Scientist: The site on this target is a hard one. Greasy strand residues (valines, an isoleucine, methionines) sit beside acidic side chains, so a binder needs oily groups in the right places and positive or polar groups at the edges. What are we working with?

Colleague: The target is an FHA domain-containing protein from an uncultured Parolsenella species, and FHA domains are best known for recognising phosphothreonine peptides. The binder is a nanobody, numbered sequentially along the chain. The structures and binding outcomes here all come from a prediction model; none is a laboratory measurement.

Target sequence: MSPSCVRVSCGDMTVPMEVGKEGLVLGREPGCDVVIDHPEVAARHLVLLFRDGVLFAQGLGAANSVLVNGWVLAGLCPLRCGDVVEVRGAGVTIRPWPAAGGRG
Starting nanobody: QVQLQESGGGLVQAGGSLRLSCAASGNTDYMENVGWYRQAPGKEREFVAAIRRRDRTTYADSVKGRFTISRDNAKNTVYLQMNSLKPEDTAVYYCASIFFNYWGQGTQVTVSS

Here is the predicted structure of the unmutated complex.
């Protein structure tokens, strides 16, 4: 089971966020859930989706500037704890993060 | 330049309450996504709480149930209500305009036992 939460890091700020069924859209456009004001970021750059207990990343538009663990994101990519999603050139990373209070 | 101004810090006994305020001079866009962070002596700055567009809120695990972040759009001000304070909450608290990388100057919160 992958977590439904992520940590989004921009500069020296890290913000934990829940990924709901509507998803989280990251991009330059003001309507995005995470607005990244960077010239190499598309208006809508990527989306995080949580479906059936699995967190996914999916690139939006034509940009091949999203990496998952250093590899160019292709298609709908399932994510697990320890994965790192990077918006190349923008200094933004996204890390799946387990919800609080979870003890095995 | 935008200045974020924290207020409401101080000395309080354990179990007590404080309310911190964060206001911006200038452009109101900087208050759309606001976070509170704190830094105790000798420790790294850590996330406390955030309020984002459409009043979406997020809390660090250590403060859930005790702290409440809120916004007054008419006053362009974000608040952090801190209840059931513990000595571990002692830190300098900073508000920040998330995604624009602007920080306030910090306000000291000291919780005595």
């Amino acid at each position: 089971m992958s977590p439904s939460c992520v940590r989004v890091s921009c500069g020296d700020m890290t913000v934990p966020m829940e990924v709901g069924k509507e998803g989280l859209v990251l991009g330059r456009e003001p309507g995005c859930d995470v607005v990244i004001d960077h010239p190499e970021v598309a208006a809508r750059h990527l989306v995080l989706l949580f479906r059936d207990g699995v967190l996914f990343a999916q690139g939006l538009g034509a940009a091949n500037s999203v990496l998952v663990n250093g590899w160019v994101l292709a298609g709908l990519c399932p994510l697990r704890c320890g994965d790192v999603v990077e918006v190349r050139g923008a200094g933004v990373t996204i890390r799946p993060w387990p919800a609080a209070g979870g003890r095995g | 330049q935008v200045q974020l101004q924290e207020s409401g810090g101080g000395l309080v006994q354990a179990g007590g309450s404080l309310r911190l305020s964060c206001a911006a001079s200038g452009n109101t866009d900087y208050m759309e996504n606001v976070g509170w962070y704190r830094q105790a002596p000798g420790k790294e700055r850590e996330f406390v709480a955030a309020i984002r567009r459409r009043d979406r809120t997020t809390y660090a695990d250590s403060v859930k149930g005790r702290f409440t972040i809120s916004r007054d759009n008419a006053k362009n001000t974000v608040y952090l209500q801190m209840n059931s304070l513990k000595p571990e909450d002692t830190a300098v608290y900073y508000c920040a305009s998330i995604f624009f990388n602007y920080w306030g100057q910090g306000t000291q919160v000291t919780v005595s036992s």

Scientist: Where does the starting nanobody touch the target?

Colleague: In the model, its third loop lays Ala96 on the target's Met13, Ile98 on Val15, and Phe99 on Met17 and Val34. In the second loop, Arg52 packs on Met17, Arg53 on Gly31 and Thr58 on Pro16, while Arg56 forms a salt bridge with Glu22. From the framework, Trp103 hydrogen-bonds to Asp12. Each variant is built on the running best, which changes only when a variant is predicted to bind better.

Scientist: Take arginine 53 to leucine, isoleucine 98 to valine and phenylalanine 99 to glycine. Is predicted binding worse or better?

Colleague: Far worse. The old Phe99 covers the target's Met17 and Val34, and glycine has no side chain to do that. That may contribute, but the three mutations come together and the model finds no settled placement for the variant.

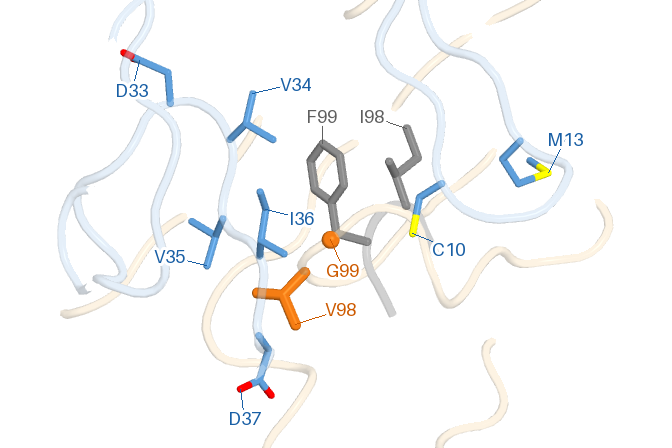
Phenylalanine 99 to glycine and isoleucine 98 to valine, old side chains gray and new ones orange, near the target's Val34, Val35 and Met13 in blue. Throughout, dashed lines are the polar contacts of just the one model drawn; the text counts only contacts that most of the models share.

Scientist: I'm tempted to drop alanine 50 to isoleucine, arginine 53 to lysine and threonine 58 to tyrosine from the panel. Would that mean missing a better binder?

Colleague: No, drop it; predicted binding declines sharply. Ala50 lies lightly against the target's Val15, and Thr58 packs on Pro16. The bulkier isoleucine and tyrosine may crowd those spots, though without a reliable pose we can't separate the three.

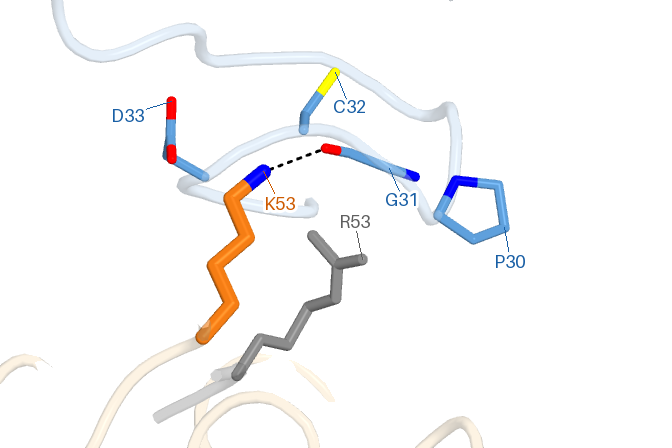
Arginine 53 to lysine, with the target's Pro30, Gly31, Cys32 and Asp33.

Scientist: Any predicted benefit from phenylalanine 99 to isoleucine alone?

Colleague: None. It's a large liability in the prediction. The aromatic ring rests on the target's Met17 and Val34; isoleucine is still oily but smaller, so it probably covers less while the rest of the interface stays as it is.

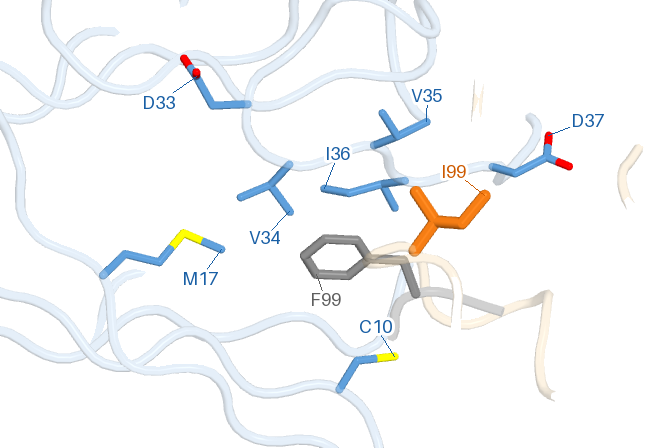
Phenylalanine 99 to isoleucine, with the target's Met17, Val34, Val35 and Ile36.

Scientist: True or false: alanine 50 to valine, alanine 96 to tryptophan and asparagine 101 to leucine together outperform the running best.

Colleague: False; the variant is expected to underperform by a wide margin. Ala96 packs on the target's Met13, and Asn101 lightly meets the stretch from Cys10 to Met13. Tryptophan is far larger than alanine and may not fit there, but no single mutation can be blamed.

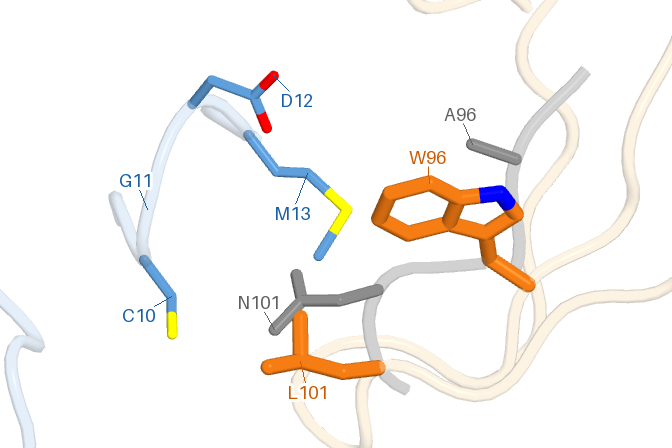
Asparagine 101 to leucine and alanine 96 to tryptophan, with the target's Cys10, Gly11, Asp12 and Met13.

Scientist: And alanine 50 to methionine, asparagine 101 to valine and tyrosine 102 to phenylalanine: worse or better?

Colleague: Worse, by prediction. All three original residues make only light contact, Ala50 with the target's Val15 and the other two around Met13. Valine gives up asparagine's polarity beside Asp12, a plausible cost, but the model offers no dependable contacts to test that.

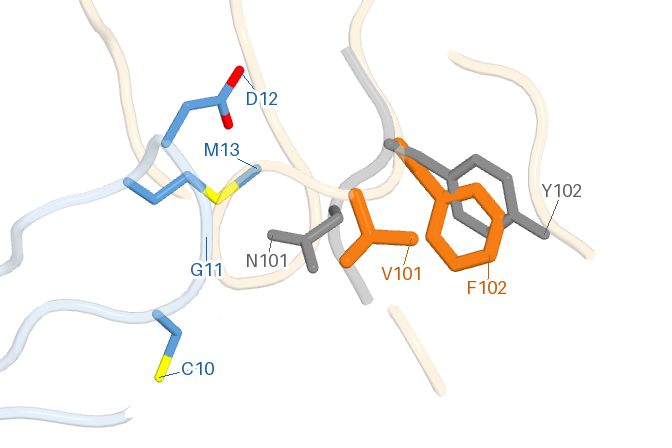
Asparagine 101 to valine and tyrosine 102 to phenylalanine, laid onto the earlier design's pose, with the target's Cys10, Gly11, Asp12 and Met13.

Scientist: Should I drop threonine 58 to histidine, phenylalanine 99 to valine and tyrosine 102 to leucine, or would I miss a better binder?

Colleague: Drop it; the model expects much weaker binding. Valine is smaller than the Phe99 it replaces, so it likely covers less of the target's Met17 and Val34. The other two mutations may matter as well.

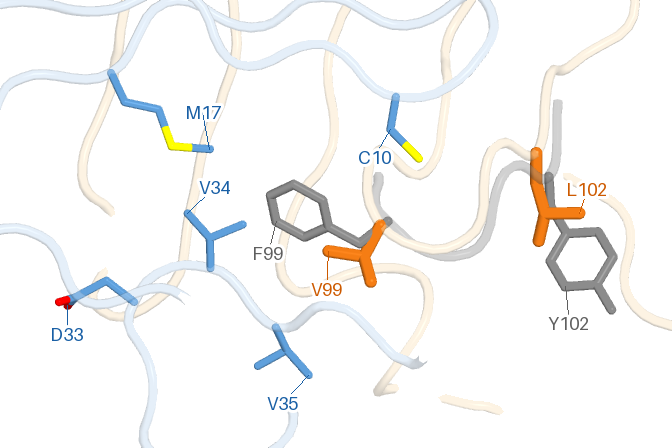
Phenylalanine 99 to valine and tyrosine 102 to leucine, with the target's Met17, Val34 and Val35.

Scientist: Any predicted benefit from isoleucine 98 to phenylalanine by itself?

Colleague: No, a liability: predicted binding is worse. Ile98 packs on the target's Val15. Phenylalanine is also oily, so bulk is the likelier problem in this setting, though there is no trustworthy pose to confirm it.

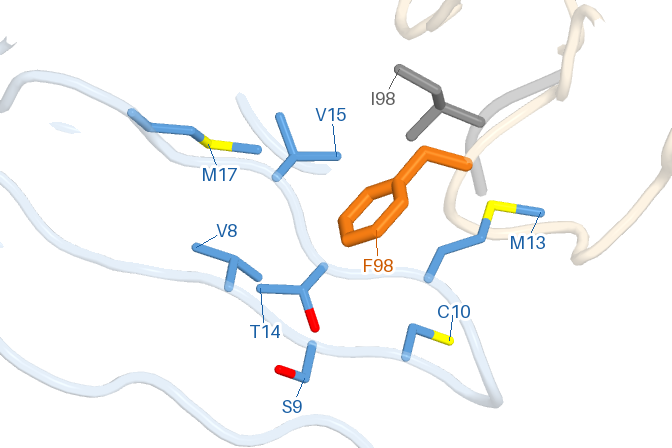
Isoleucine 98 to phenylalanine, with the target's Met13, Val15 and Met17.

Scientist: True or false: that same mutation, joined by arginine 53 to aspartate and serine 97 to arginine, beats the running best.

Colleague: False; it is predicted to underperform. Arg53 packs on the target's Gly31, with acidic Asp33 nearby. Aspartate there swaps a positive charge for a negative one, which probably doesn't help, but phenylalanine 98 is already unfavorable alone on this background.

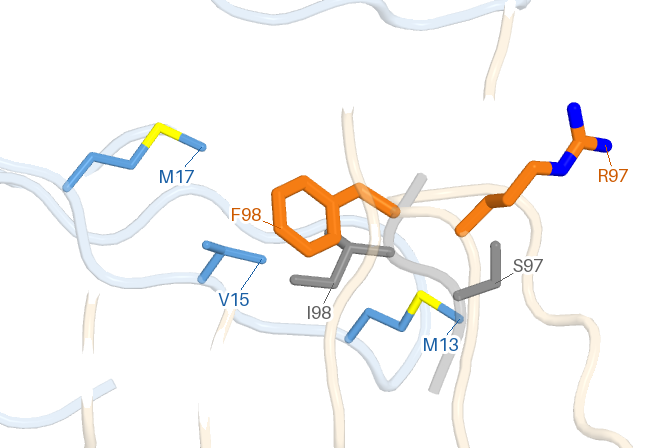
Isoleucine 98 to phenylalanine and serine 97 to arginine, with the target's Met13, Val15 and Met17.

Scientist: Arginine 52 to lysine keeps the charge. Is predicted binding worse or better?

Colleague: Worse. Arg52 packs on the target's Met17, and lysine should still reach toward it with the same charge. The contacts don't explain the decline, and the model has no confident placement for the variant.

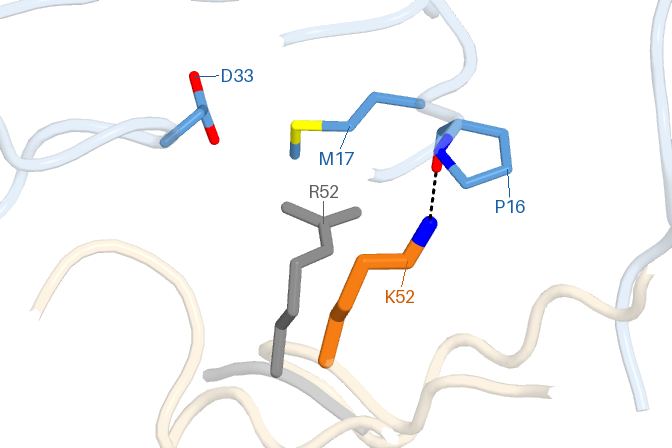
Arginine 52 to lysine, with the target's Pro16, Met17 and Asp33.

Scientist: Can I drop arginine 53 to aspartate, arginine 56 to tyrosine and threonine 58 to glutamate without losing a better binder?

Colleague: Yes, drop it; predicted binding falls far. Arg56 holds a salt bridge with the target's Glu22, which neutral tyrosine can't make. The set also adds two negative charges near an acidic patch, so repulsion is a reasonable inference.

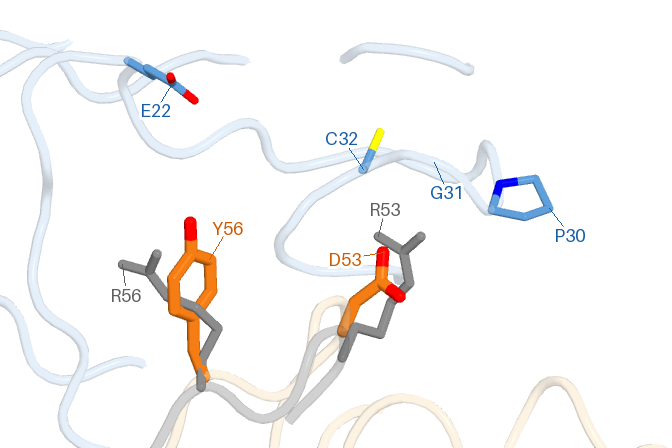
Arginine 53 to aspartate and arginine 56 to tyrosine, with the target's Glu22, Pro30, Gly31 and Cys32.

Scientist: Any predicted benefit from arginine 52 to tyrosine, arginine 53 to glycine and phenylalanine 99 to isoleucine together?

Colleague: Yes, a large one, and this becomes the running best. The nanobody shifts on the target. Tyr52 packs on Met17, Gly53 forms a backbone-to-backbone hydrogen bond with Asp33, and Ile99 rests on Val34 and Ile36. The binder's Glu32 now packs on Val35, and its Asn33 side chain bonds to Val35's backbone. Isoleucine 99 fails alone, so the gain seems to depend on its partners and the new placement.

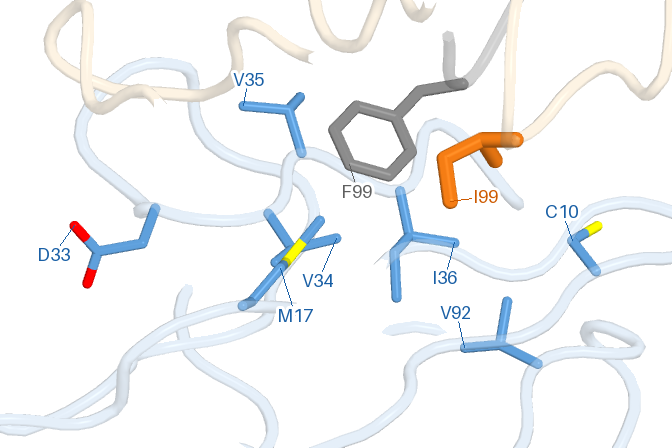
Phenylalanine 99 to isoleucine, with the target's Met17, Val34, Val35 and Ile36.

Scientist: True or false: tyrosine 52 to histidine, arginine 54 to glycine and isoleucine 99 to leucine improve on that.

Colleague: False; the variant is predicted to do far worse. In the running best, Arg54 makes a salt bridge with the target's Asp33, and glycine can't replace it. That loss is a likely contributor, not a proven sole cause.

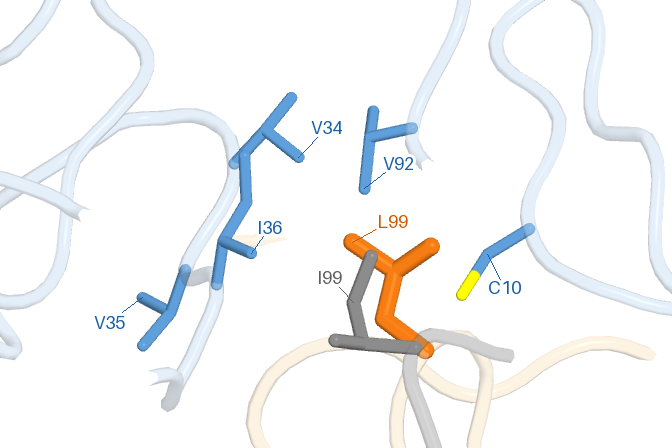
Isoleucine 99 to leucine, with the target's Val34, Val35, Ile36 and Val92.

Scientist: Tyrosine 52 to phenylalanine, isoleucine 99 to methionine and asparagine 101 to aspartate: worse or better?

Colleague: Worse in the prediction, despite more oily contact. Phe52 reaches the target's Val15, Met17 and Val34, and Met99 adds Val92. But Asp101 sits close to the target's Asp12, like charge against like, and the binder's Trp103 loses its hydrogen bond and packing there. That clash may outweigh the gains.

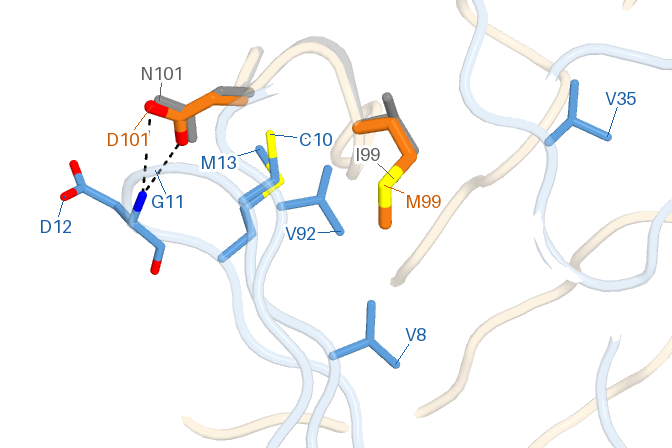
Isoleucine 99 to methionine and asparagine 101 to aspartate, with the target's Gly11, Asp12, Met13 and Val92.

Scientist: I'm tempted to drop threonine 58 to serine. Would that miss a better binder?

Colleague: Yes, keep it; it is predicted to bind better and becomes the running best. Both side chains hydrogen-bond to the backbone of the target's Pro16, but serine gives up threonine's packing on that proline. The contacts alone don't explain the gain; serine's smaller size may ease the fit.

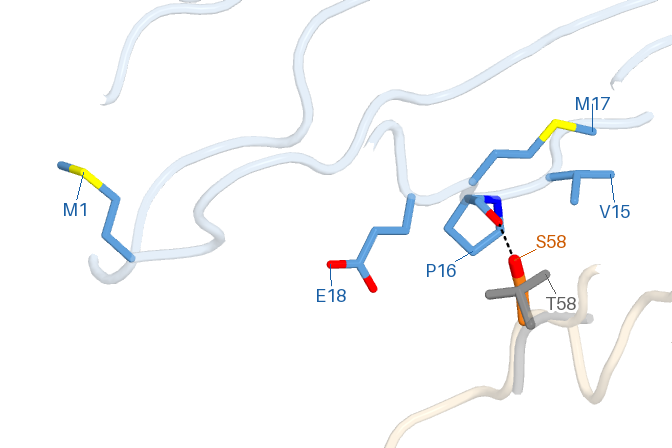
Threonine 58 to serine, with the target's Val15, Pro16 and Met17.

Scientist: Any predicted benefit from tyrosine 52 to glutamate?

Colleague: None; it's a severe liability in the model. Tyr52 lays an aromatic ring on the target's Met17. Glutamate brings a negative charge to an oily contact, with Asp33 also nearby, a poor match on both counts.

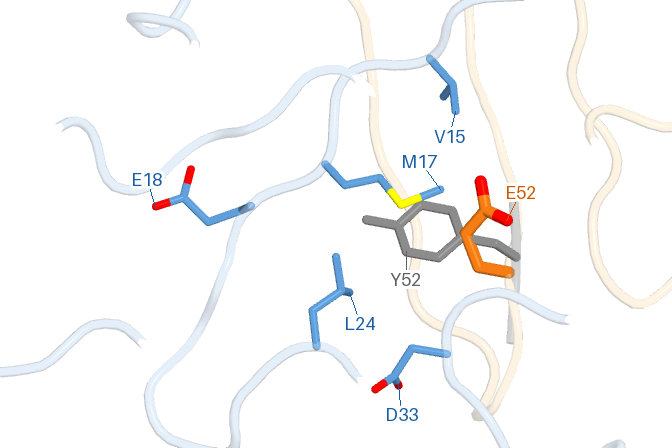
Tyrosine 52 to glutamate, with the target's Val15, Met17, Leu24 and Asp33.

Scientist: True or false: asparagine 33 to tyrosine outperforms the running best.

Colleague: False; it is predicted to fall far short. Asn33's side chain hydrogen-bonds to the backbone of the target's Val35. Tyr33 packs on Val35 instead, while the binder's Glu32 loses its packing there and Ile99 loses Ile36. The larger ring probably displaces its neighbors.

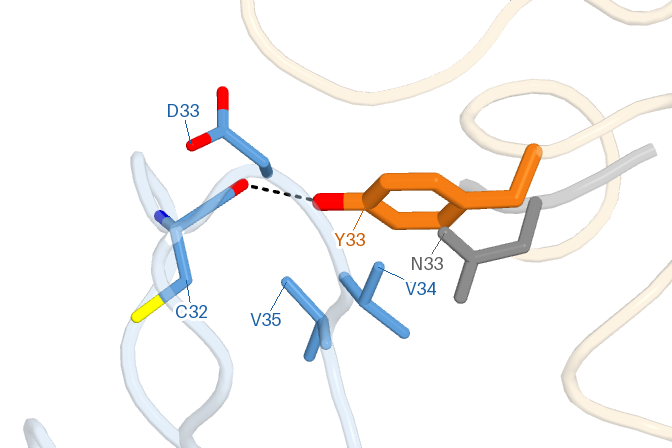
Asparagine 33 to tyrosine, with the target's Cys32, Asp33, Val34 and Val35.

Scientist: Arginine 54 to threonine, arginine 56 to lysine and serine 97 to methionine: is predicted binding worse or better?

Colleague: Worse. Arg54 bridges the target's Glu22 and Asp33, and Thr54 has no steady contact. Lys56 keeps a salt bridge with Asp33 but loses the one with Glu22, along with hydrogen bonds to the backbone of Glu18 and Val19. Residue 97 touches Met13 only lightly either way. Lost charge pairing is the likely reason.

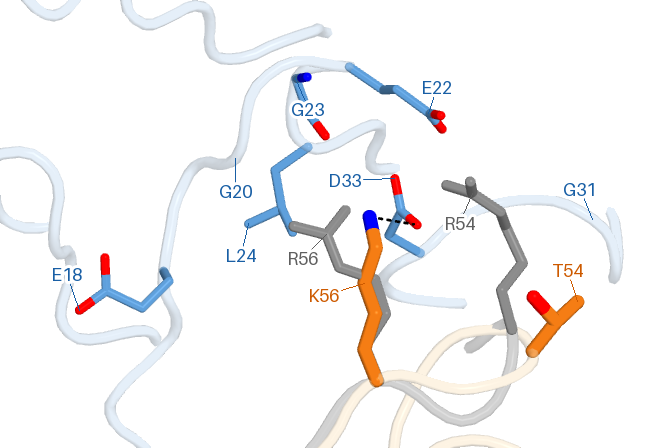
Arginine 56 to lysine and arginine 54 to threonine, with the target's Glu18, Glu22, Gly23 and Asp33.

Scientist: Should I drop serine 58 to glycine, isoleucine 98 to leucine and tyrosine 102 to histidine, or is there a better binder in it?

Colleague: Drop it; predicted binding is far worse. Gly58 can't make serine's side-chain hydrogen bond to Pro16's backbone, and the binder's Trp103 loses its packing on the target's Asp12. Leu98 still packs on Met13 and Val15, and His102 touches Met13 as lightly as before. The lost hydrogen bond is a plausible factor.

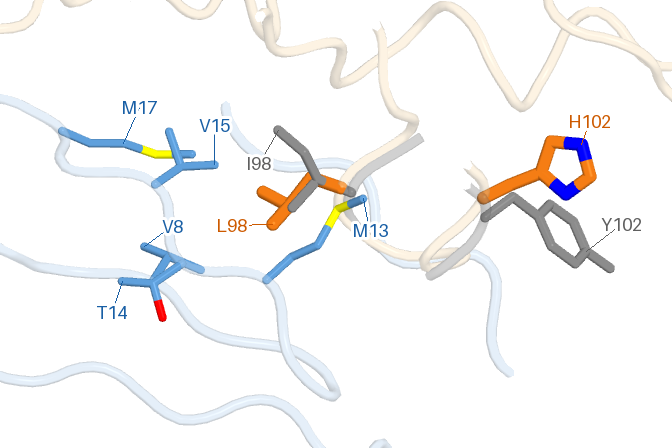
Isoleucine 98 to leucine and tyrosine 102 to histidine, with the target's Met13, Thr14, Val15 and Met17.

Scientist: Any predicted benefit from aspartate 29 to serine, isoleucine 98 to phenylalanine and asparagine 101 to serine?

Colleague: Yes, a predicted benefit, and it becomes the running best. Ser29 removes a negative charge that sat close to the target's Asp37. Phe98 keeps Met13 and Val15 and adds Met17. Ser101's side chain hydrogen-bonds to Cys10's backbone, and the binder's Ala50 now packs on Val15. Less repulsion and more oily contact fit the gain, but the three can't be ranked.

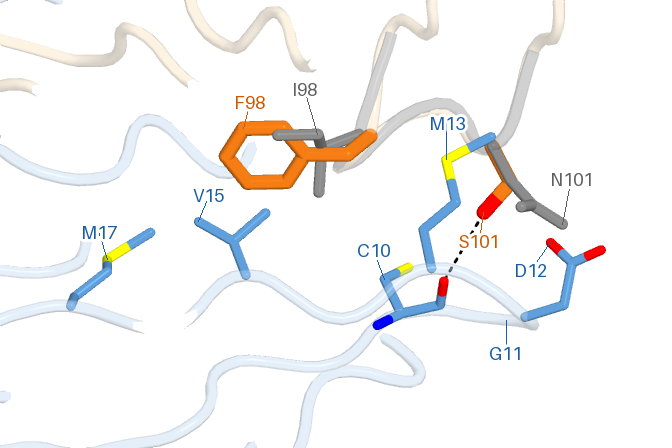
Isoleucine 98 to phenylalanine and asparagine 101 to serine, with the target's Cys10, Asp12, Met13, Val15 and Met17.

Scientist: So which design finishes best?

Colleague: That last variant, predicted to bind far better than the starting nanobody.

Final nanobody: QVQLQESGGGLVQAGGSLRLSCAASGNTSYMENVGWYRQAPGKEREFVAAIYGRDRTSYADSVKGRFTISRDNAKNTVYLQMNSLKPEDTAVYYCASFIFSYWGQGTQVTVSS

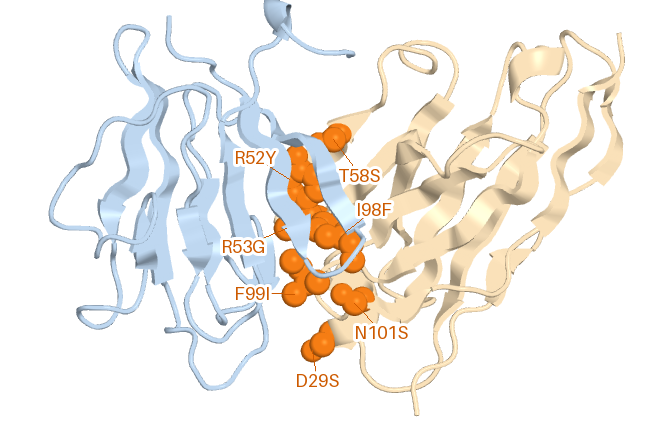
The whole final complex, target pale blue and binder pale orange, with the side chains that differ from the start as orange spheres.

Scientist: What does this target want from a binder?

Colleague: The predictions favor oily side chains over the strands. Tyrosine suits position 52, above the target's Met17; glutamate there is strongly disfavored, and histidine and phenylalanine appear only in losing combinations. Isoleucine suits 99 against Val34 and Ile36, but only alongside Tyr52 and Gly53. Phenylalanine at 98 also depends on context: unfavorable alone at the start, part of a gain later.

Scientist: And the polar positions?

Colleague: Asparagine at 33 and serine at 58 fit because small polar side chains reach the target's backbone. Serine over threonine at 58 is an isolated gain, while glycine, tyrosine, histidine and glutamate there all come in losing sets. Serine at 101 looks useful, though its gain is shared. Arginines at 54 and 56 suit the acidic Glu22 and Asp33; variants that replace them do worse, always with other changes present.

Scientist: What should I avoid?

Colleague: New negative charge near the target's acids: every variant that adds an aspartate or glutamate is predicted to do worse, though only the one at 52 is tested alone. Be wary, too, of bulk at 33, and of judging a mutation by one background, since a shifted pose can change its value.